Our target was a protein containing a DUF5615 domain. Its site combined helices, a short strand and the loops around them, and we approached it with a 93-residue minibinder. Every complex here was modeled, so structures and binding outcomes alike were predictions, not measurements.

The target sequence: MALAYYFDVHIPRAIKNGLLLKGIDVLTSQDDDTSLLSDFEILKRATEKNRVMVSFDDDLLSIAANLISKGDKFGGLIYAHPMRITIGKCVKDLELIALSLLPDEMKNQIIFLPLKSDV

The starting binder: NAEPALELLDEILDSQFEFLSLLAEEFAKYVRRLAKKKKKKDTDTDDKDEEEIIIEEAVDFFRFAFKYFKNLIDLVIPILKRVIEEEEEEEKQ

Predicted structure:
Amino acid sequence: MALAYYFDVHIPRAIKNGLLLKGIDVLTSQDDDTSLLSDFEILKRATEKNRVMVSFDDDLLSIAANLISKGDKFGGLIYAHPMRITIGKCVKDLELIALSLLPDEMKNQIIFLPLKSDV
Amino acid sequence: NAEPALELLDEILDSQFEFLSLLAEEFAKYVRRLAKKKKKKDTDTDDKDEEEIIIEEAVDFFRFAFKYFKNLIDLVIPILKRVIEEEEEEEKQ
Repeated sequence: MALAYYFDVHIPRAIKNGLLLKGIDVLTSQDDDTSLLSDFEILKRATEKNRVMVSFDDDLLSIAANLISKGDKFGGLIYAHPMRITIGKCVKDLELIALSLLPDEMKNQIIFLPLKSDV
Repeated sequence: NAEPALELLDEILDSQFEFLSLLAEEFAKYVRRLAKKKKKKDTDTDDKDEEEIIIEEAVDFFRFAFKYFKNLIDLVIPILKRVIEEEEEEEKQ
């Protein structure tokens, strides 16, 4: 089963569109009608849909870190600070992760983007 | 998936160690702020020593860091297996 993403409301549409053009399955909070849910509820929703959460939100990062500390399970999080990543790099890194990993391998993981700065 | 897996392996460890270092730095700033509050001359009898509270929070941060590293190792292992398996299949073909 291929890795699929769940985007929060803050992820630019250009990133979603770039991944869709590459054949990668992306669902957004806007698509799922969950734009008003709390960060914890959105993370739980992404996990229920067997999707990896992608977010620029520090509050979502804190929630995922707390889950790891407690030993609680979730479907995984990929986090980036929006001031530290370009749209193109984000698409490239998310594509690489989706091509490399399966959903089960992302469970209970936090991956920070960007992966590696090109020189 | 050997080539993408190898590329991810090359890139992921550098970035995750860098972010963990940034988290450790933020934690150190937090501990420093708590130490400044301890200079307040309030000796509460039931709250335990404020130094003990700071130590407990430091232990919690290191427990998180350890679990995070364990999870990262658990992520790297299947990546390595995938690379090895595909190289072995290519040699047989």

The binder's first helix lay along target L96, S100 and F112 to K116, while its second reached from target A65 to E105. Each mutant was built on the best design so far, the template, and every mutation was in the binder.

## Mutant 1

We began with E7→D, L8→V and F19→Q. E7 had touched target L96; L8, target L96, S100 and L101; and F19, target F112 and L113. Against the template, this mutant lost on predicted affinity. D7 made no lasting contact, V8 let go of L101, and Q19 kept only F112. The smaller side chains probably left hydrophobic surface uncovered.

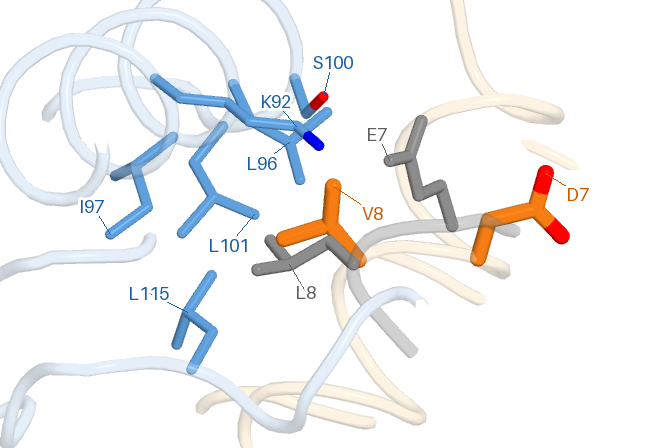
L8→V and E7→D near target L96, S100 and L101, with old side chains gray, new ones orange and target residues blue. Only one of the repeated predictions is pictured each time, with dashes for its possible hydrogen bonds; the description keeps to bonds found in a majority of the models.

## Mutant 2

Next came P4→R and D60→N. P4 had rested on target L99 and hydrogen-bonded through its backbone to target S100; D60 had no stable partner. Predicted binding went down. R4 only grazed the surface and N60 remained unengaged, so the loosened start of the first helix may have mattered.

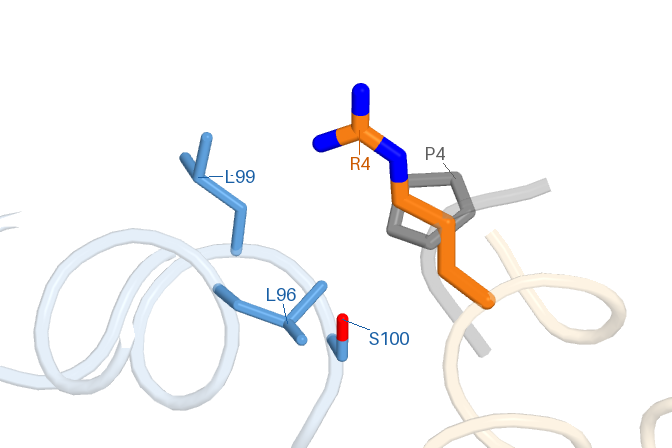
P4→R beside target L96, L99 and S100.

## Mutant 3

This mutant paired E11→R with N71→E. E11 had touched target L115 and K116, near the like-charged target D93, and N71 had hydrogen-bonded to the backbone of target N108. The modeled effect was to reduce binding. R11 bonded to K116's backbone but approached the positive target K89. E71, lacking an amide donor, lost the N108 bond, a plausible cost.

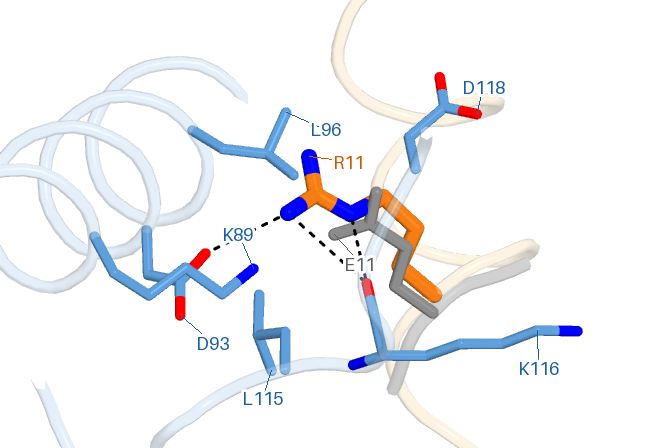
E11→R among target K89, D93, K116 and D118.

## Mutant 4

Here E11→R, again replacing the glutamate near target D93, came with I12→L, where isoleucine had brushed target I111 and L115. The mutant tied on predicted affinity. R11 formed salt bridges with target D93 and D118, and L12 settled against I111. Repulsion from target K89 may have offset those gains.

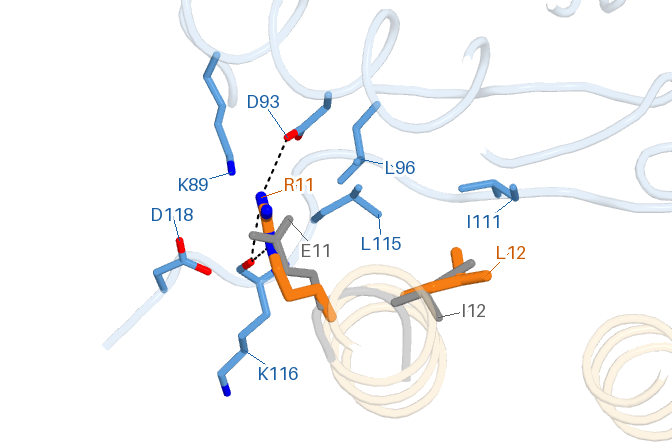
E11→R and I12→L near target K89, D93, I111 and D118.

## Mutant 5

We then saw E11→R with L22→H. E11 had lain on target L115 and K116; L22 had no regular contact. Computed binding stayed put. R11 bridged to target D118, still near target K89, and H22 found no partner. These ties cast suspicion on N71→E in mutant 3.

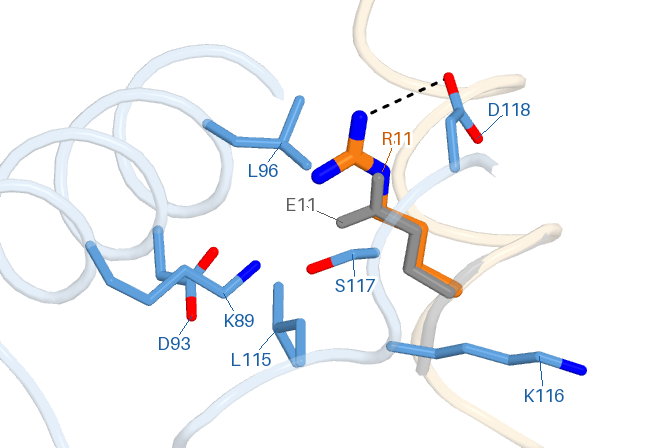
E11→R with target K89, K116 and D118.

## Mutant 6

The mutations were F19→L, K67→N and P78→S. F19 had contacted target F112 and L113; K67, target I68 and S69; and P78, target E105. The predicted effect was to improve binding, and this became the template. L19 retained F112, N67 hydrogen-bonded to the backbones of both I68 and S69, and S78 to E105. Short polar side chains seemed to suit these spots, and removing a proline may have steadied the helix, though no mutation was isolated.

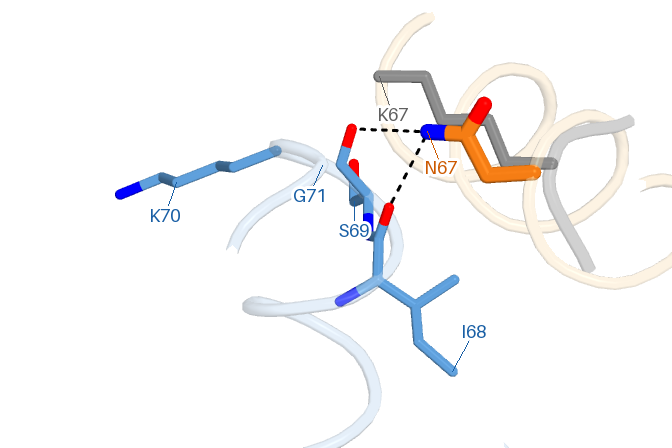
K67→N beside target I68 and S69.

## Mutant 7

L22→H and D60→N changed a residue without steady contacts and one that skimmed target S69. Against the new template, predicted affinity was level. H22 stayed unengaged, while N60 hydrogen-bonded to S69, perhaps gaining little because water offers similar bonds.

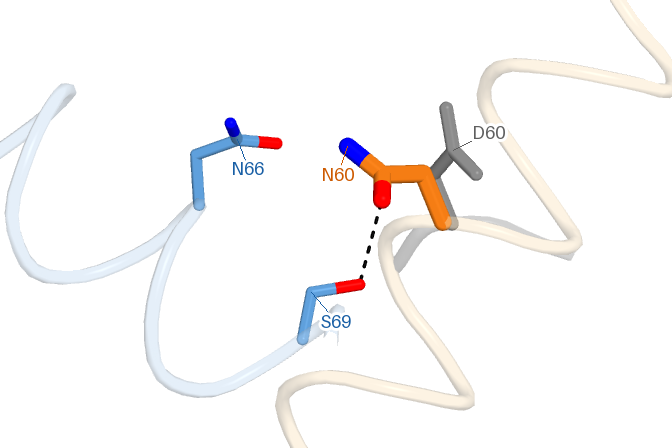
D60→N near target N66 and S69.

## Mutant 8

Now came Q16→L, R63→K and R82→L. Q16 had touched target I111 and bonded to target F112's backbone, and R63 had leaned on target S69. R82 had bonded to target S100's backbone, touched target L102 and salt-bridged target E105. Predicted binding fell sharply. L16 disengaged, K63 hardly reached S69, and L82 merely rested on E105. Leucine side chains cannot supply those polar bonds, which likely contributed.

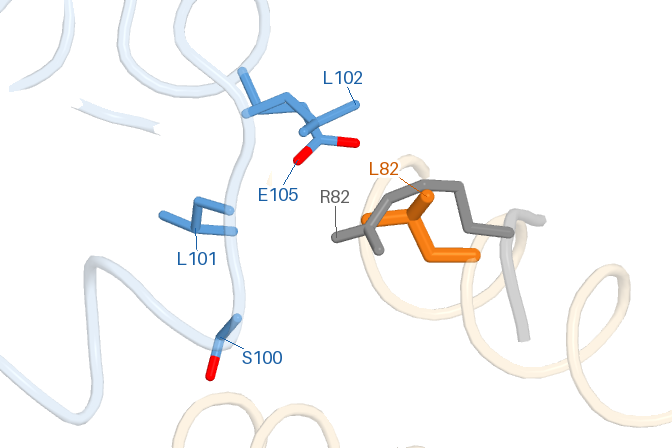
R82→L near target S100, L102 and E105.

## Mutant 9

Of A5→M, E18→Q and L23→M, only the first replaced a residue that even grazed the target, at S100. Their modeled effect was stronger binding, and all three entered the template. M5 packed against S100, while Q18 and M23 had no settled contacts. Methionine's reach may have helped, but the credit could not be divided.

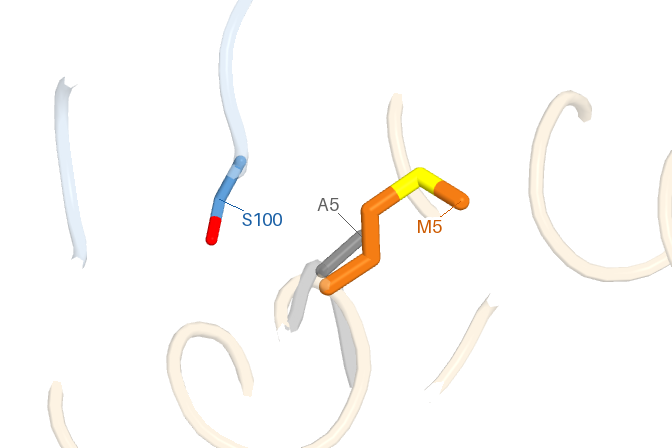
A5→M next to target S100.

## Mutant 10

P4→R returned, with E26→L. P4's backbone had bonded to target S100; E26 had no consistent partner. The mutant tied on predicted affinity. R4 kept that bond and touched target L99, unlike in mutant 2, suggesting that arginine's fit depended on its surroundings. L26 stayed clear of the target.

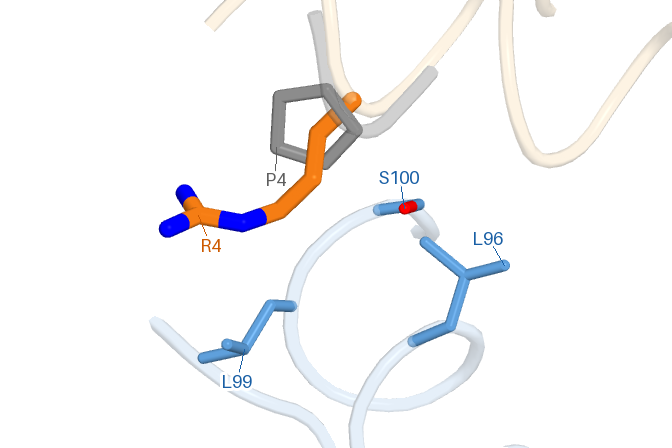
P4→R alongside target L96, L99 and S100.

## Mutant 11

The next set was L8→N, D14→E and L75→H. L8 had covered target L96, I97, S100 and L101; D14 had salt-bridged target K116; and L75 had touched target L101, E105 and Q109. Computed binding dropped steeply. N8 held only L96, and E14 lost the bridge. H75 gained hydrogen bonds to the target backbone but left L101. Those bonds probably could not repay the lost hydrophobic packing.

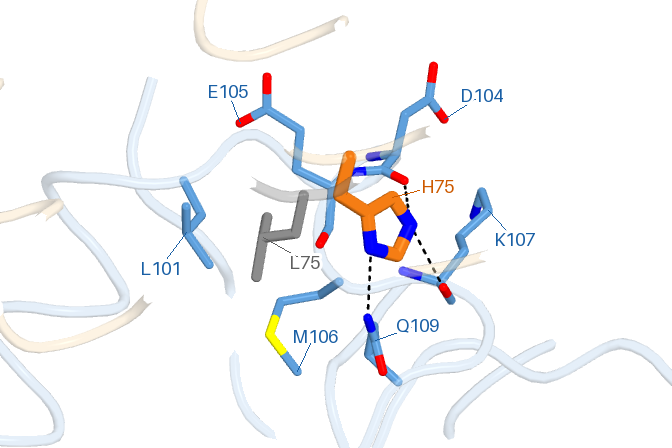
L75→H among target L101, D104, E105 and K107.

## Mutant 12

With P4→A and Y68→H, we had a proline that had bonded through its backbone to target S100, and a tyrosine that had packed on target I68, I110 and F112 and bonded to I110's backbone. The predicted effect was to weaken binding. A4 lost contact and H68 scarcely met target I68. Histidine was probably too short and polar to replace the tyrosine.

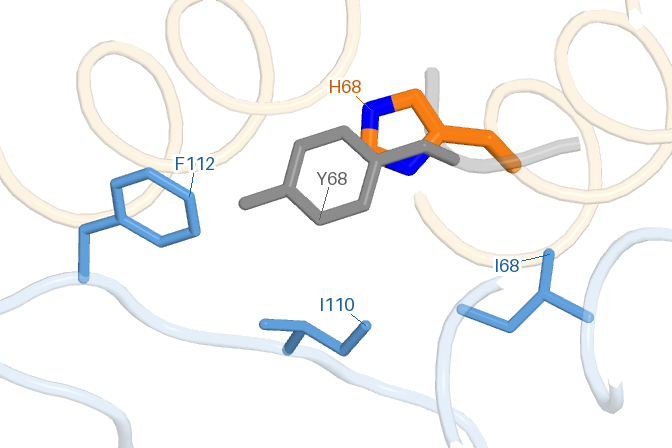
Binder Y68→H near target I68, I110 and F112.

## Mutant 13

L22→H appeared again, with L72→F. L22 had no steady contact, and L72 had brushed target Q109. This mutant won on predicted affinity and became the template. H22 just reached target L61, and F72 still only brushed Q109, so their contacts did not explain the gain. Elsewhere, binder I12 met target I111 while binder Q16 left it, hinting at a shifted fit.

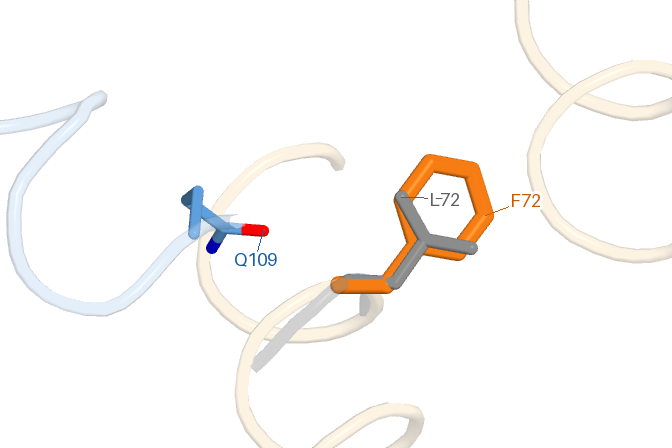
L72→F beside target Q109.

## Mutant 14

Then came P4→S, N67→M and R82→N. P4 had touched target L99 and S100, N67 had bonded to the backbones of target I68 and S69, and R82 had linked target S100, L102 and E105. Modeled binding went far down. S4 bonded to S100 but left L99, M67 kept only packing on I68, and N82 only a hydrogen bond to E105. Losing the backbone bonds and salt bridge likely hurt.

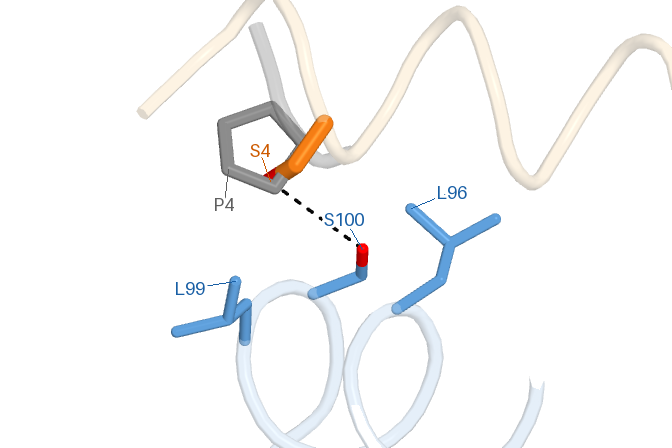
P4→S near target L96, L99 and S100.

## Mutant 15

This one combined E11→R and D60→N. E11 had touched target L115 and K116, and D60's backbone had bonded to target S69. The predicted effect on binding was essentially nothing. N60 added a bond to S69, and R11 bridged to target D118 but neared target K89, apparently trading one repulsion for another.

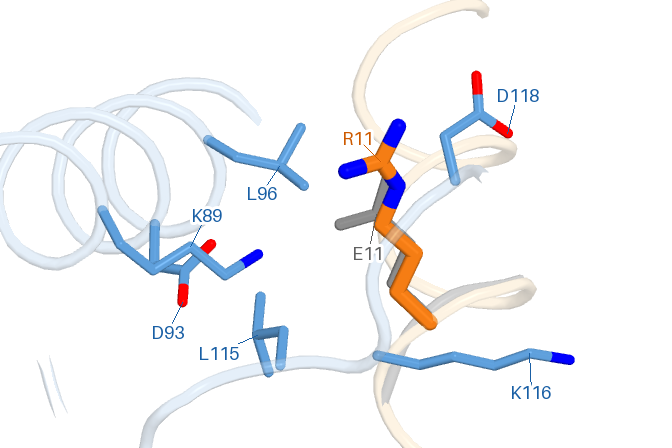
E11→R amid target K89, D93, K116 and D118.

## Mutant 16

E7→L and Q16→M replaced a glutamate resting on target L96 and a glutamine now bonded to target I110's backbone. The mutant lost on predicted affinity. L7 made only glancing contact, and M16 nothing stable. As with leucine at position 16, the missing amide was a likely cause.

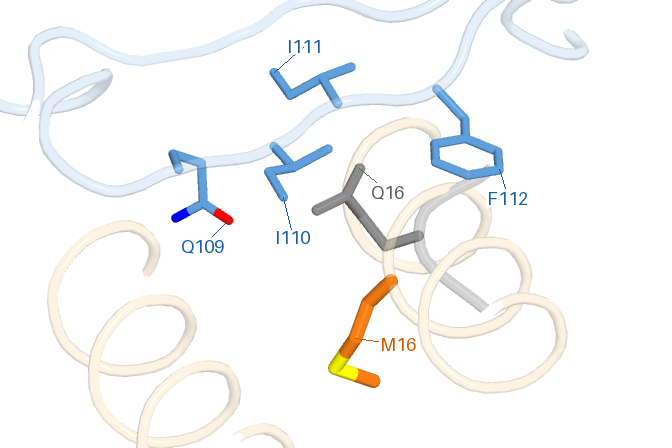
Q16→M facing target Q109, I110, I111 and F112.

## Mutant 17

The mutations here were L8→F, E11→P and I79→V. L8 had touched target L96, S100 and L101; E11 had shared a backbone hydrogen bond with target K116; and I79 had packed on L101. Computed binding went down heavily. F8 added target I97, but P11 lost the backbone bond and V79 nearly lost L101. A proline within the helix may also have distorted it.

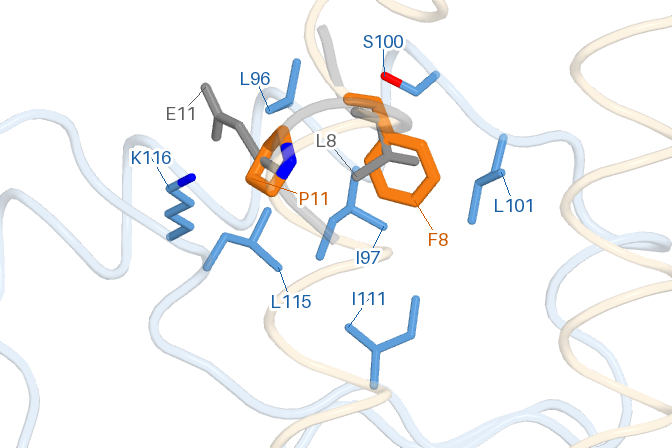
L8→F and E11→P near target L96, I97, L101 and K116.

## Mutant 18

Next were L19→Y, M23→L and L75→K. L19 had contacted target L61, I110 and F112; M23 had by now reached L61; and L75 had covered target L101, E105 and Q109. The modeled effect was a large reduction in binding. Y19 lost I110, and L23 lost L61. K75 bonded to target D104's backbone but abandoned L101, as histidine had, suggesting that this position needed a hydrophobic side chain.

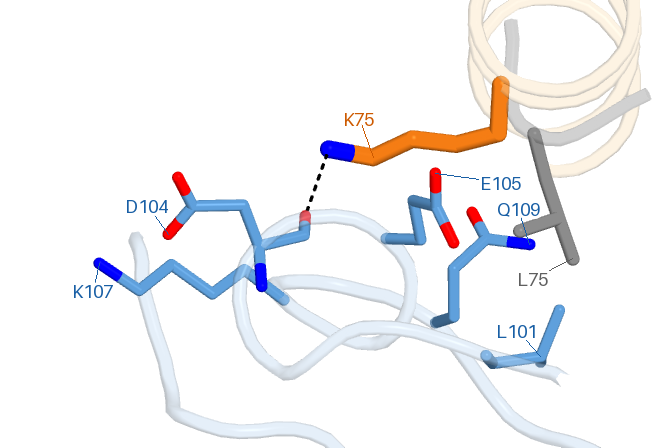
L75→K among target L101, D104, E105 and Q109.

## Mutant 19

Q16→N and R82→E altered the glutamine bonded to target I110's backbone and the arginine bridging to target E105. Against the template, predicted affinity was far lower. N16 barely reached I110, presumably being too short, and E82 set a negative charge beside E105, likely turning attraction into repulsion.

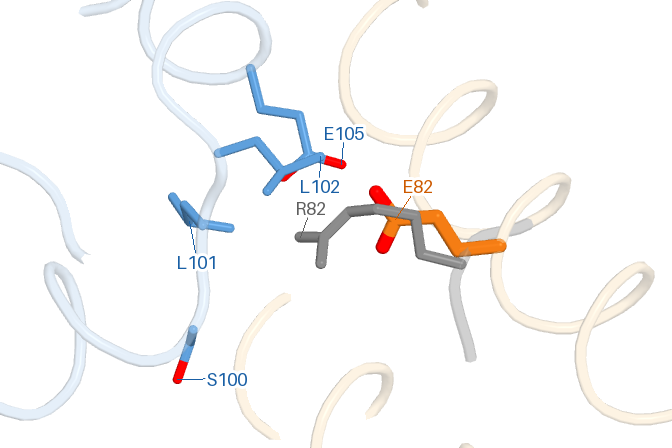
R82→E near target S100, L102 and E105.

## What the predictions favored

The best design was mutant 13, predicted to bind far better than the start, with a confidently modeled interface. It carried A5→M, E18→Q, F19→L, L22→H, L23→M, K67→N, L72→F and P78→S.

Its sequence: NAEPMLELLDEILDSQFQLLSHMAEEFAKYVRRLAKKKKKKDTDTDDKDEEEIIIEEAVDFFRFAFNYFKNFIDLVISILKRVIEEEEEEEKQ

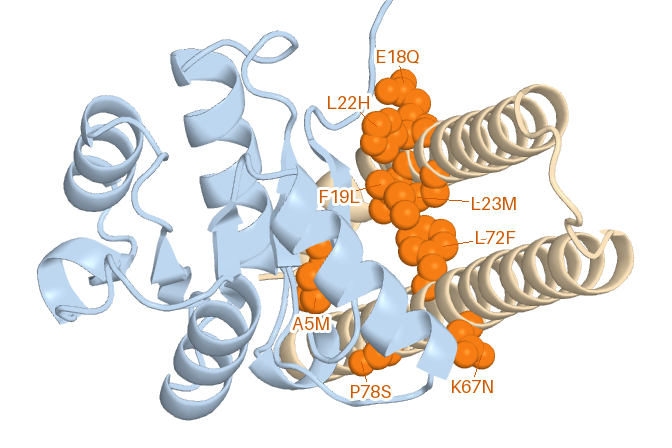
The whole final complex, with the target pale blue, the binder pale orange and side chains that differ from the start as orange spheres.

Mutations always came in groups, so these lessons were inferences. The predictions favored hydrophobic binder residues L8, L75 and I79 around target L101, and L19 and M23 over target L61. They favored aromatics at binder positions 64 and 68, near target I68, with the tyrosine kept.

They also favored well-placed hydrogen-bond donors: binder Q16, N67 and N71 facing exposed target backbone, and binder S78 and R82 facing target E105. Arginine at binder position 11 and asparagine at 60 brought no predicted gain.

The things to avoid were polar or smaller side chains against target L101, proline at binder position 11, and any replacement of binder Q16 or R82, particularly one placing a negative charge beside target E105.